Reshaping a nanobody against R1A-3

The starting design is a 113-residue nanobody modelled against loops of late blight resistance protein homolog R1A-3, from Solanoideae. Its three binding loops (CDRs) and part of its framework lie across a patch of aromatic and charged side chains. All structures and binding outcomes here are computed predictions, and none has been measured.

Target: MGIQNVKKLGIRGYETDSNSIRDSGFLNNLVHLQQLETLSFIGCFPLLPSSAKAFPATLKKLKLGETYISWSYLDIVAELPNLEVLKLMDFACDGNEWYPNVRGFTRLNLLLIEVCYLKYWKATNDNFPVLERLVLRSCYNLKEIPIEFAEIHTLQLIELTRCLRELEESAARI

Starting nanobody: QVQLQESGGGLVQAGGSLRLSCAASGNIDIRYLMGWYRQAPGKEREFVAAINRNGITKYADSVKGRFTISRDNAKNTVYLQMNSLKPEDTAVYYCASFKDGYWGQGTQVTVSS

Modelled complex:
Amino acid sequence: MGIQNVKKLGIRGYETDSNSIRDSGFLNNLVHLQQLETLSFIGCFPLLPSSAKAFPATLKKLKLGETYISWSYLDIVAELPNLEVLKLMDFACDGNEWYPNVRGFTRLNLLLIEVCYLKYWKATNDNFPVLERLVLRSCYNLKEIPIEFAEIHTLQLIELTRCLRELEESAARI
Amino acid sequence: QVQLQESGGGLVQAGGSLRLSCAASGNIDIRYLMGWYRQAPGKEREFVAAINRNGITKYADSVKGRFTISRDNAKNTVYLQMNSLKPEDTAVYYCASFKDGYWGQGTQVTVSS
């Protein structure tokens, strides 16, 4: 595989040719990028990996932007064994509810969400056991951070920009 | 000075149509993620529609198939075409530059039964 030494990969799927990565077998080969630490998907893709096993186990950082996937897809992302940073940008996730169904994000220390219409976020400290920083920007519908985040002993920073006053009040209780 | 100015709101009967306009002042680049929120009396502000730099659109489920967001870059203006209006669509509609956090003052839409 000619790109197996790559440590950082970005994929943009909404240039004028929406088929730029269609039917390439590219997604089936991601797992073989054994040096890959950083992966970015920007734009609407018809397919993202359908299981955690389709991602390289080495992956430390994942950025999704304008992908419009279900929040429930993040149950797959949560099972990535070495993921430390997750950035969800510009309607990366679609929908107003995020209820993680798995224990996961076992090494995740930074969660950044920018521009979404998430309204109901119900999660526990077991869903983010080692989270250090939570960054929420332009989350115009979210009123509450899950109360059990108060039990995430590693959580050092909650940064809010262009969010509701109710969310600021919720964060202050954490 | 950055301004978003909505227009085109009004009173319309159920089943009718309205077209909202959002004119941006010259230093807002409407080619970035733009869209519409609405707020009904006594309710929270809710997402309605967005359009990104490549013209890809997203809609709230409650308006999908009835509302269409578009833009005219030459006029620096974003539009919301609202068809098949229902009394539940009654709200103040706000234009926004989502990433930068600029909001218009809002335009009232009232749908009577």
């Amino acid at each position: 595989m000619g790109i197996q030494n790559v440590k950082k990969l970005g994929i943009r799927g909404y240039e004028t040719d929406s088929n730029s990565i269609r039917d390439s077998g590219f997604l089936n080969n991601l797992v073989h990028l054994q040096q890959l630490e950083t992966l970015s998907f920007i734009g609407c893709f018809p397919l993202l990996p359908s299981s955690a096993k389709a991602f390289p186990a080495t992956l430390k950082k994942l950025k999704l932007g304008e992908t419009y996937i279900s929040w429930s897809y993040l149950d797959i992302v949560a099972e990535l064994p070495n993921l430390e940073v997750l950035k969800l940008m510009d309607f990366a996730c679609d929908g107003n509810e995020w209820y993680p169904n798995v224990r996961g994000f076992t090494r995740l220390n930074l969660l950044l969400i920018e521009v979404c219409y998430l309204k109901y976020w119900k999660a526990t400290n077991d869903n983010f056991p080692v989270l250090e920083r939570l960054v929420l920007r332009s989350c115009y519908n979210l009123k509450e951070i899950p109360i059990e985040f108060a039990e995430i002993h590693t959580l050092q920073l909650i940064e809010l920009t262009r969010c509701l006053r109710e969310l600021e009040e919720s964060a202050a209780r954490i | 000075q950055v301004q978003l100015q909505e227009s085109g709101g009004g009173l319309v009967q159920a089943g009718g149509s309205l077209r909202l306009s959002c004119a941006a002042s010259g230093n807002i680049d409407i080619r970035y993620l733009m869209g519409w929120y609405r707020q009904a009396p006594g309710k929270e502000r809710e997402f309605v529609a967005a359009i990104n730099r490549n013209g890809i659109t997203k809609y709230a489920d409650s308006v999908k198939g009835r509302f269409t967001i578009s833009r005219d870059n030459a006029k620096n203006t974003v539009y919301l075409q609202m068809n098949s209006l229902k009394p539940e669509d009654t709200a103040v509609y706000y234009c926004a530059s989502f990433k930068d956090g600029y909001w218009g003052q809002g335009t009232q839409v009232t749908v009577s039964s």

Numbering is sequential along each chain, with no antibody scheme. Each candidate makes one or two swaps in the best nanobody so far, called the reference.

The first candidate, p.Leu33Pro in CDR1, ranks far lower than the start. Leucine rests against the target's Asp90, Phe91 and Val115, whereas the proline version cannot be placed reliably. Proline's short, rigid ring may disturb both packing and backbone.

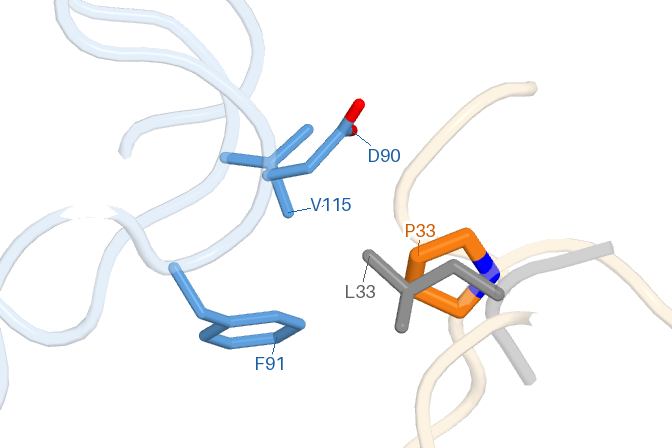
The p.Leu33Pro swap near target Asp90, Phe91 and Val115, with the old side chain gray, the new orange and the target blue. Dashes in these pictures mark polar contacts in a single prediction; the text counts only contacts that most of the models share.

Pairing p.Leu33Trp with p.Ala50Asn in CDR2 also ranks far lower. Both original residues touch target Phe91, and no dependable complex emerges without them. Tryptophan may crowd that ring, or polar asparagine may suit it poorly.

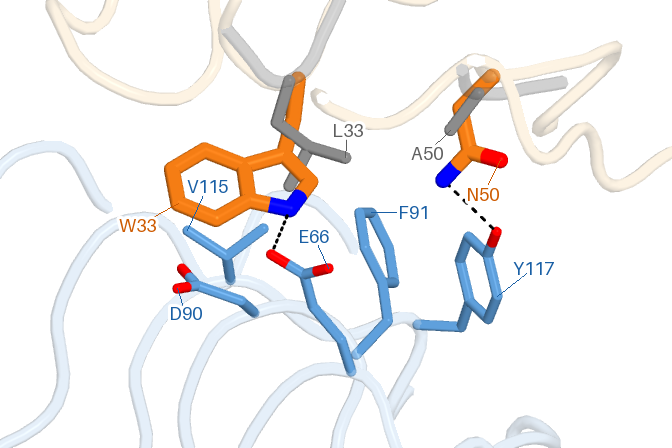
Swaps p.Leu33Trp and p.Ala50Asn near target Asp90, Phe91 and Val115.

With p.Ala50Val and p.Ile56Gln in CDR2, the design ranks higher and becomes the reference. Valine keeps the contact with target Phe91 and offers more nonpolar surface. Glutamine gives up isoleucine's packing against target Tyr14 and Cys44, only grazing the surface. A snugger valine is plausible, but neither swap can be credited alone.

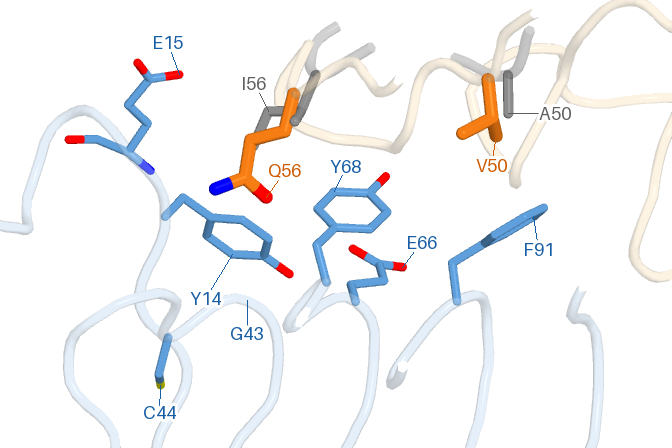
Swaps p.Ala50Val and p.Ile56Gln with target Tyr14, Cys44 and Phe91.

In CDR3, p.Phe98Tyr with p.Asp100Pro ranks far lower. Tyrosine still meets target Phe91 and Tyr140 but loses the backbone hydrogen bond to Tyr140, while binder Ser97 gains one. Proline makes no lasting contact where aspartate brushed target Arg162. Links to target Asn141 and Asp90 also break, suggesting a shifted fit.

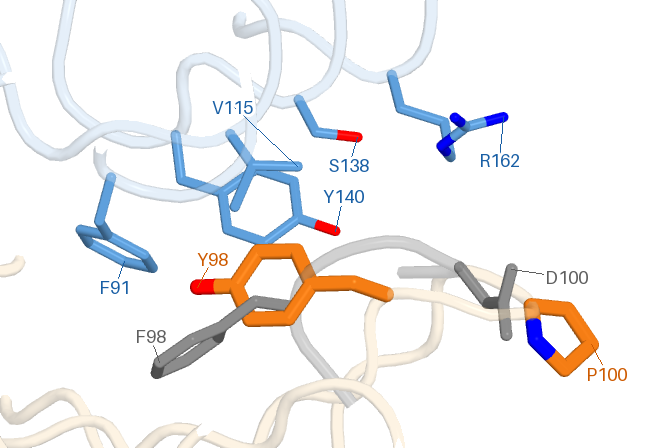
Swaps p.Phe98Tyr and p.Asp100Pro with target Phe91, Tyr140 and Arg162.

Combining p.Leu33Arg and p.Phe98Tyr gives a far lower rank. Both original side chains lie against target Phe91, and the candidate has no trustworthy placement. Adding a charge and a hydroxyl beside that nonpolar ring may be costly.

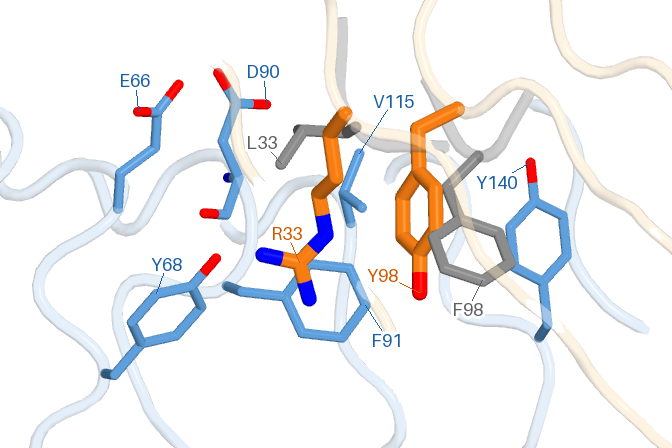
Swaps p.Leu33Arg and p.Phe98Tyr, laid onto the earlier design's pose, near target Asp90, Phe91 and Tyr140.

The candidate carrying p.Val50Ile and, in CDR3, p.Gly101Asp ranks far lower. Isoleucine reaches target Tyr68 as well as Phe91. Aspartate hydrogen-bonds to target Tyr140, as glycine's backbone did, and adds a salt bridge to target Arg162. However, binder Tyr37, Phe98 and Lys99 lose polar links to target Asn141, Tyr140 and Asp90, respectively, which may outweigh the gains.

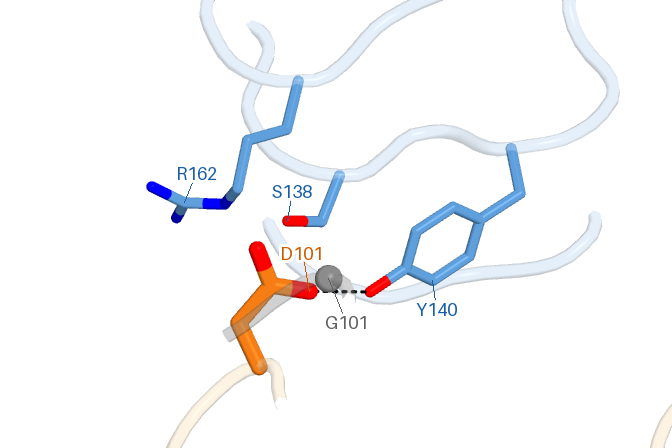
The p.Gly101Asp swap with target Ser138, Tyr140 and Arg162.

Together, p.Asn54Ser and p.Gln56Ile in CDR2 rank about the same as the reference, which stays. Serine leans on target Tyr14 as asparagine did, and isoleucine, like glutamine, only skims target Glu15 and Tyr68.

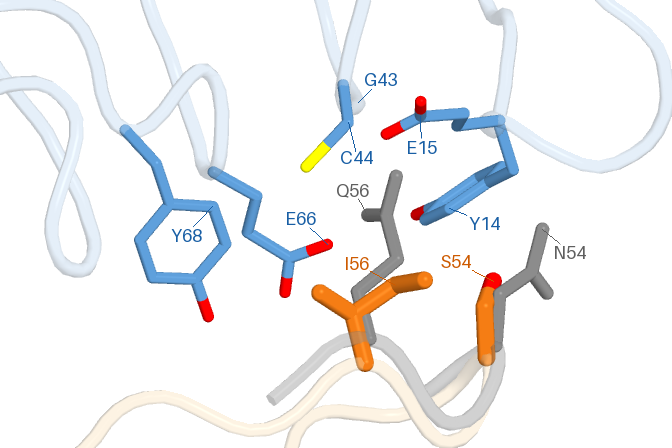
Swaps p.Asn54Ser and p.Gln56Ile near target Tyr14, Glu15 and Tyr68.

Next, p.Val50Asp with p.Gly101Leu ranks far lower. The reference uses these positions to touch target Phe91 and Tyr140, but the candidate finds no reliable arrangement. Burying a carboxylate against Phe91 is a plausible penalty, though leucine's bulk could also contribute.

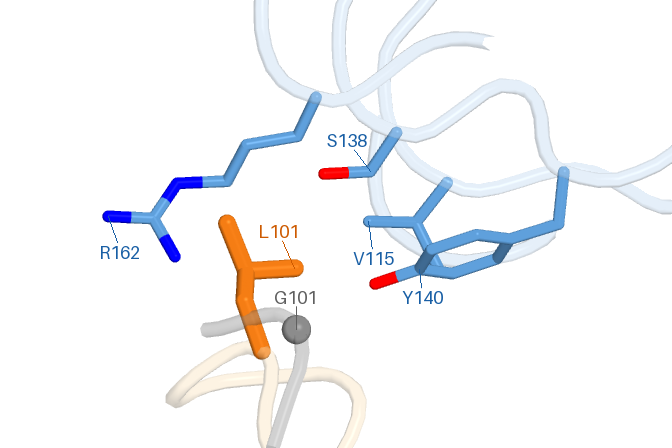
The p.Gly101Leu swap near target Val115, Tyr140 and Arg162.

The CDR3 pair p.Asp100Glu and p.Gly101Asp ranks higher, and both are carried forward. Glutamate loses the faint contact with target Arg162, while Asp101 forms a salt bridge with that arginine and hydrogen-bonds to target Tyr140. CDR2 adjusts too, gaining contacts with target Tyr68 and Gly13 but losing a hydrogen bond to Glu66. Charge pairing probably helps, yet Asp101 made the same bridge in the much lower-ranked Ile50 candidate, so its value seems to depend on the accompanying swap.

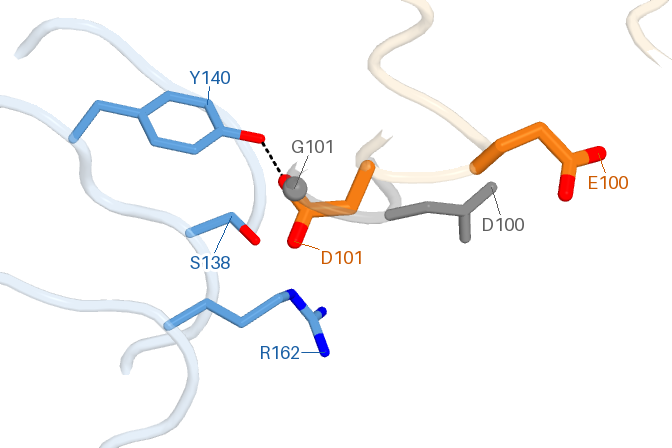
Swaps p.Asp100Glu and p.Gly101Asp with target Ser138, Tyr140 and Arg162.

Restoring two starting residues through p.Val50Ala and p.Asp101Gly lowers the rank. Alanine still touches target Phe91 but no longer Tyr68, and glycine gives up the salt bridge, merely brushing target Tyr140 and Arg162. Either loss could explain the drop.

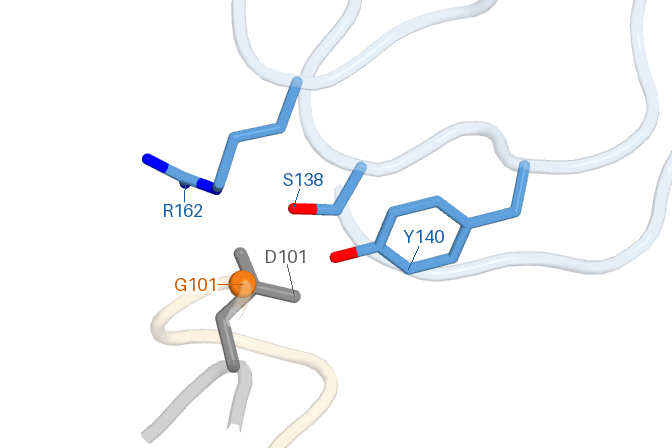
The p.Asp101Gly swap beside target Ser138, Tyr140 and Arg162.

A candidate with p.Arg53Tyr in CDR2 and p.Asp101Trp ranks far lower. Tyrosine fails to keep arginine's contact with target Tyr14. Tryptophan lies against target Ser138, Tyr140 and Arg162, but lacks aspartate's hydrogen bond and salt bridge. The added bulk apparently cannot offset these losses.

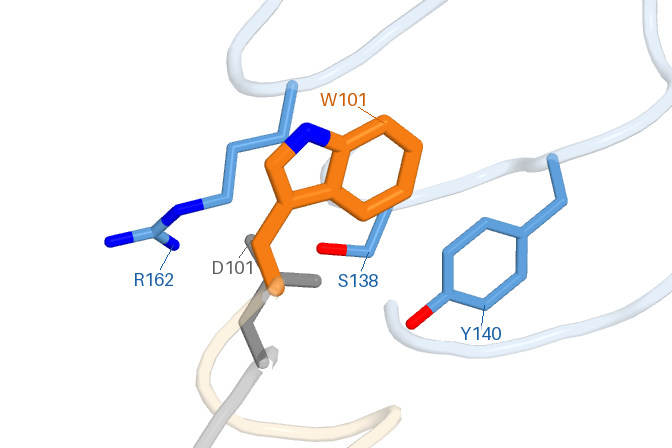
The p.Asp101Trp swap beside target Ser138, Tyr140 and Arg162.

On its own, p.Lys58Thr in CDR2 ranks higher and sets the new reference. Threonine keeps lysine's packing against target Tyr68 and Asp94, exchanging the salt bridge to Asp94 for a hydrogen bond. Binder Asn52 also regains its hydrogen bond to target Glu66. A short, branched side chain may settle here more easily than a long, flexible one.

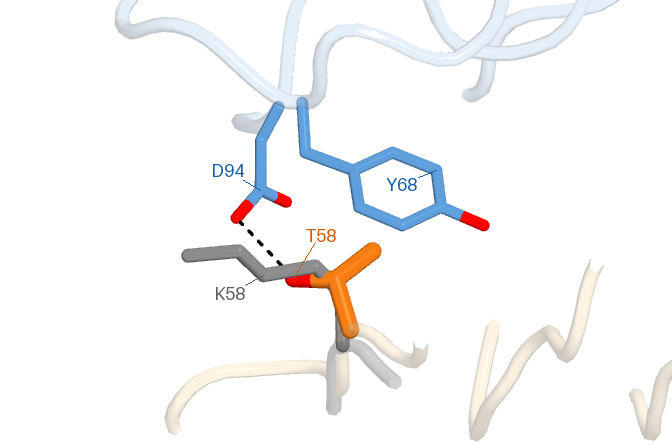
The p.Lys58Thr swap with target Tyr68 and Asp94.

At the same position, p.Thr58Ile leaves the rank essentially unchanged, so threonine stays. Isoleucine loses the hydrogen bond to target Asp94 but adds contact with target Phe91 and Tyr117. Packing may compensate for the bond, or the branched shape common to both residues may matter most.

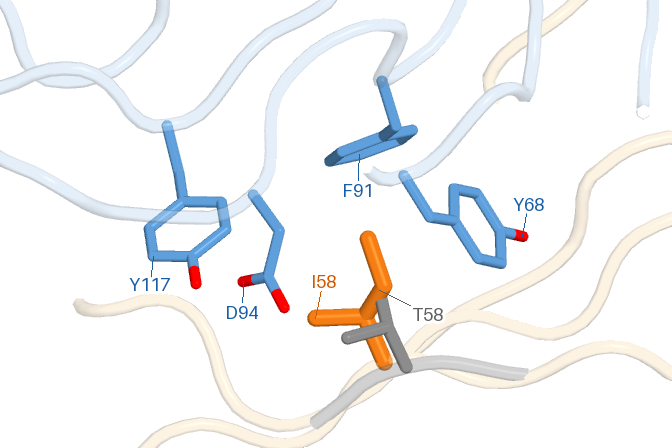
The p.Thr58Ile swap with target Tyr68, Phe91, Asp94 and Tyr117.

The single swap p.Gln56Tyr ranks lower. In this reference, glutamine has a backbone hydrogen bond to target Tyr68, and tyrosine replaces it with packing against the same residue. The large ring may pull the loop out of bonding position.

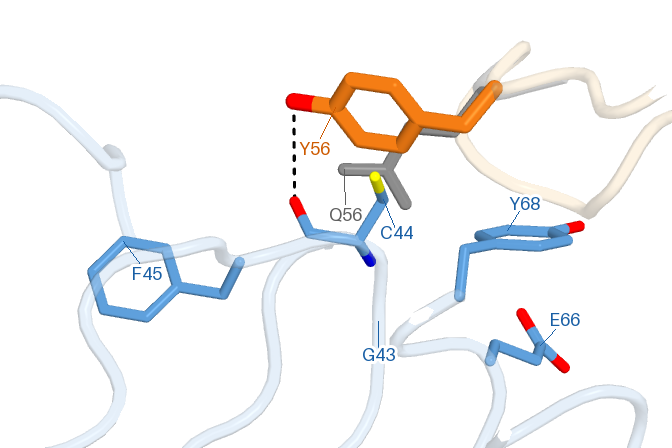
The p.Gln56Tyr swap near target Phe45, Glu66 and Tyr68.

Tried alone, p.Asn54Ser ranks about level with the reference and is not kept. Asparagine's hydrogen bond to the backbone of target Gly13 gives way to serine's contact with target Tyr14, apparently an even trade.

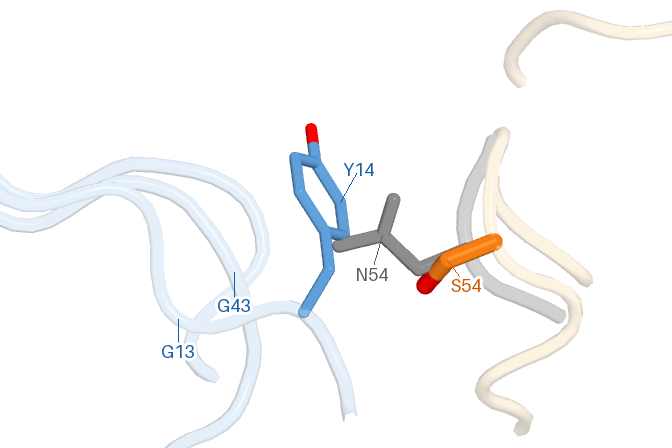
The p.Asn54Ser swap near target Gly13, Tyr14 and Gly43.

The best design overall carries p.Ala50Val, p.Ile56Gln, p.Lys58Thr, p.Asp100Glu and p.Gly101Asp. It ranks far higher than the start, and its interface is predicted with confidence.

Final nanobody: QVQLQESGGGLVQAGGSLRLSCAASGNIDIRYLMGWYRQAPGKEREFVAVINRNGQTTYADSVKGRFTISRDNAKNTVYLQMNSLKPEDTAVYYCASFKEDYWGQGTQVTVSS

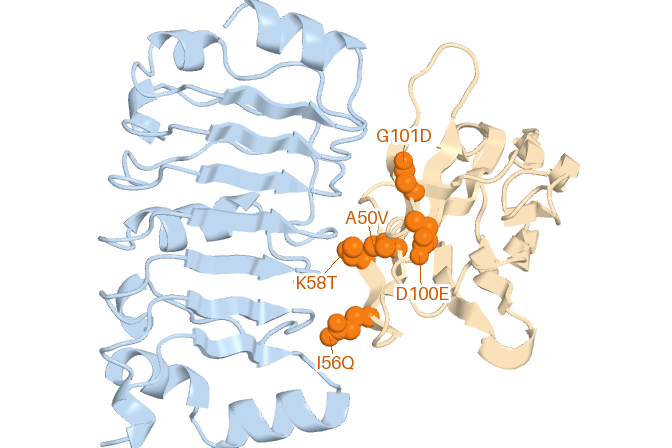
The final complex, with the target pale blue, the binder pale orange and side chains that differ from the start as orange spheres.

The predictions favor a binder that surrounds target Phe91 with nonpolar side chains, here Leu33, Phe47, Val50 and Phe98, and covers target Tyr140 with aromatic ones, here Tyr37, Phe98 and Trp103. Around this core they favor matched charges, with binder Asp101 facing target Arg162 and binder Glu44 facing target Lys119 and Lys143. The framework contacts among these are seen in the model but never tested by a swap.

In the binder's CDR2, the preference is for a compact nonpolar residue at 50 and branched threonine or isoleucine at 58, while 54 accepts asparagine or serine. The clearest things to avoid are proline at 33 and tyrosine at 56. Paired swaps also caution against bulk or charge at 33, polar or larger residues at 50, tyrosine at 53 or 98, proline at 100 and large hydrophobic residues at 101, though their individual costs remain uncertain.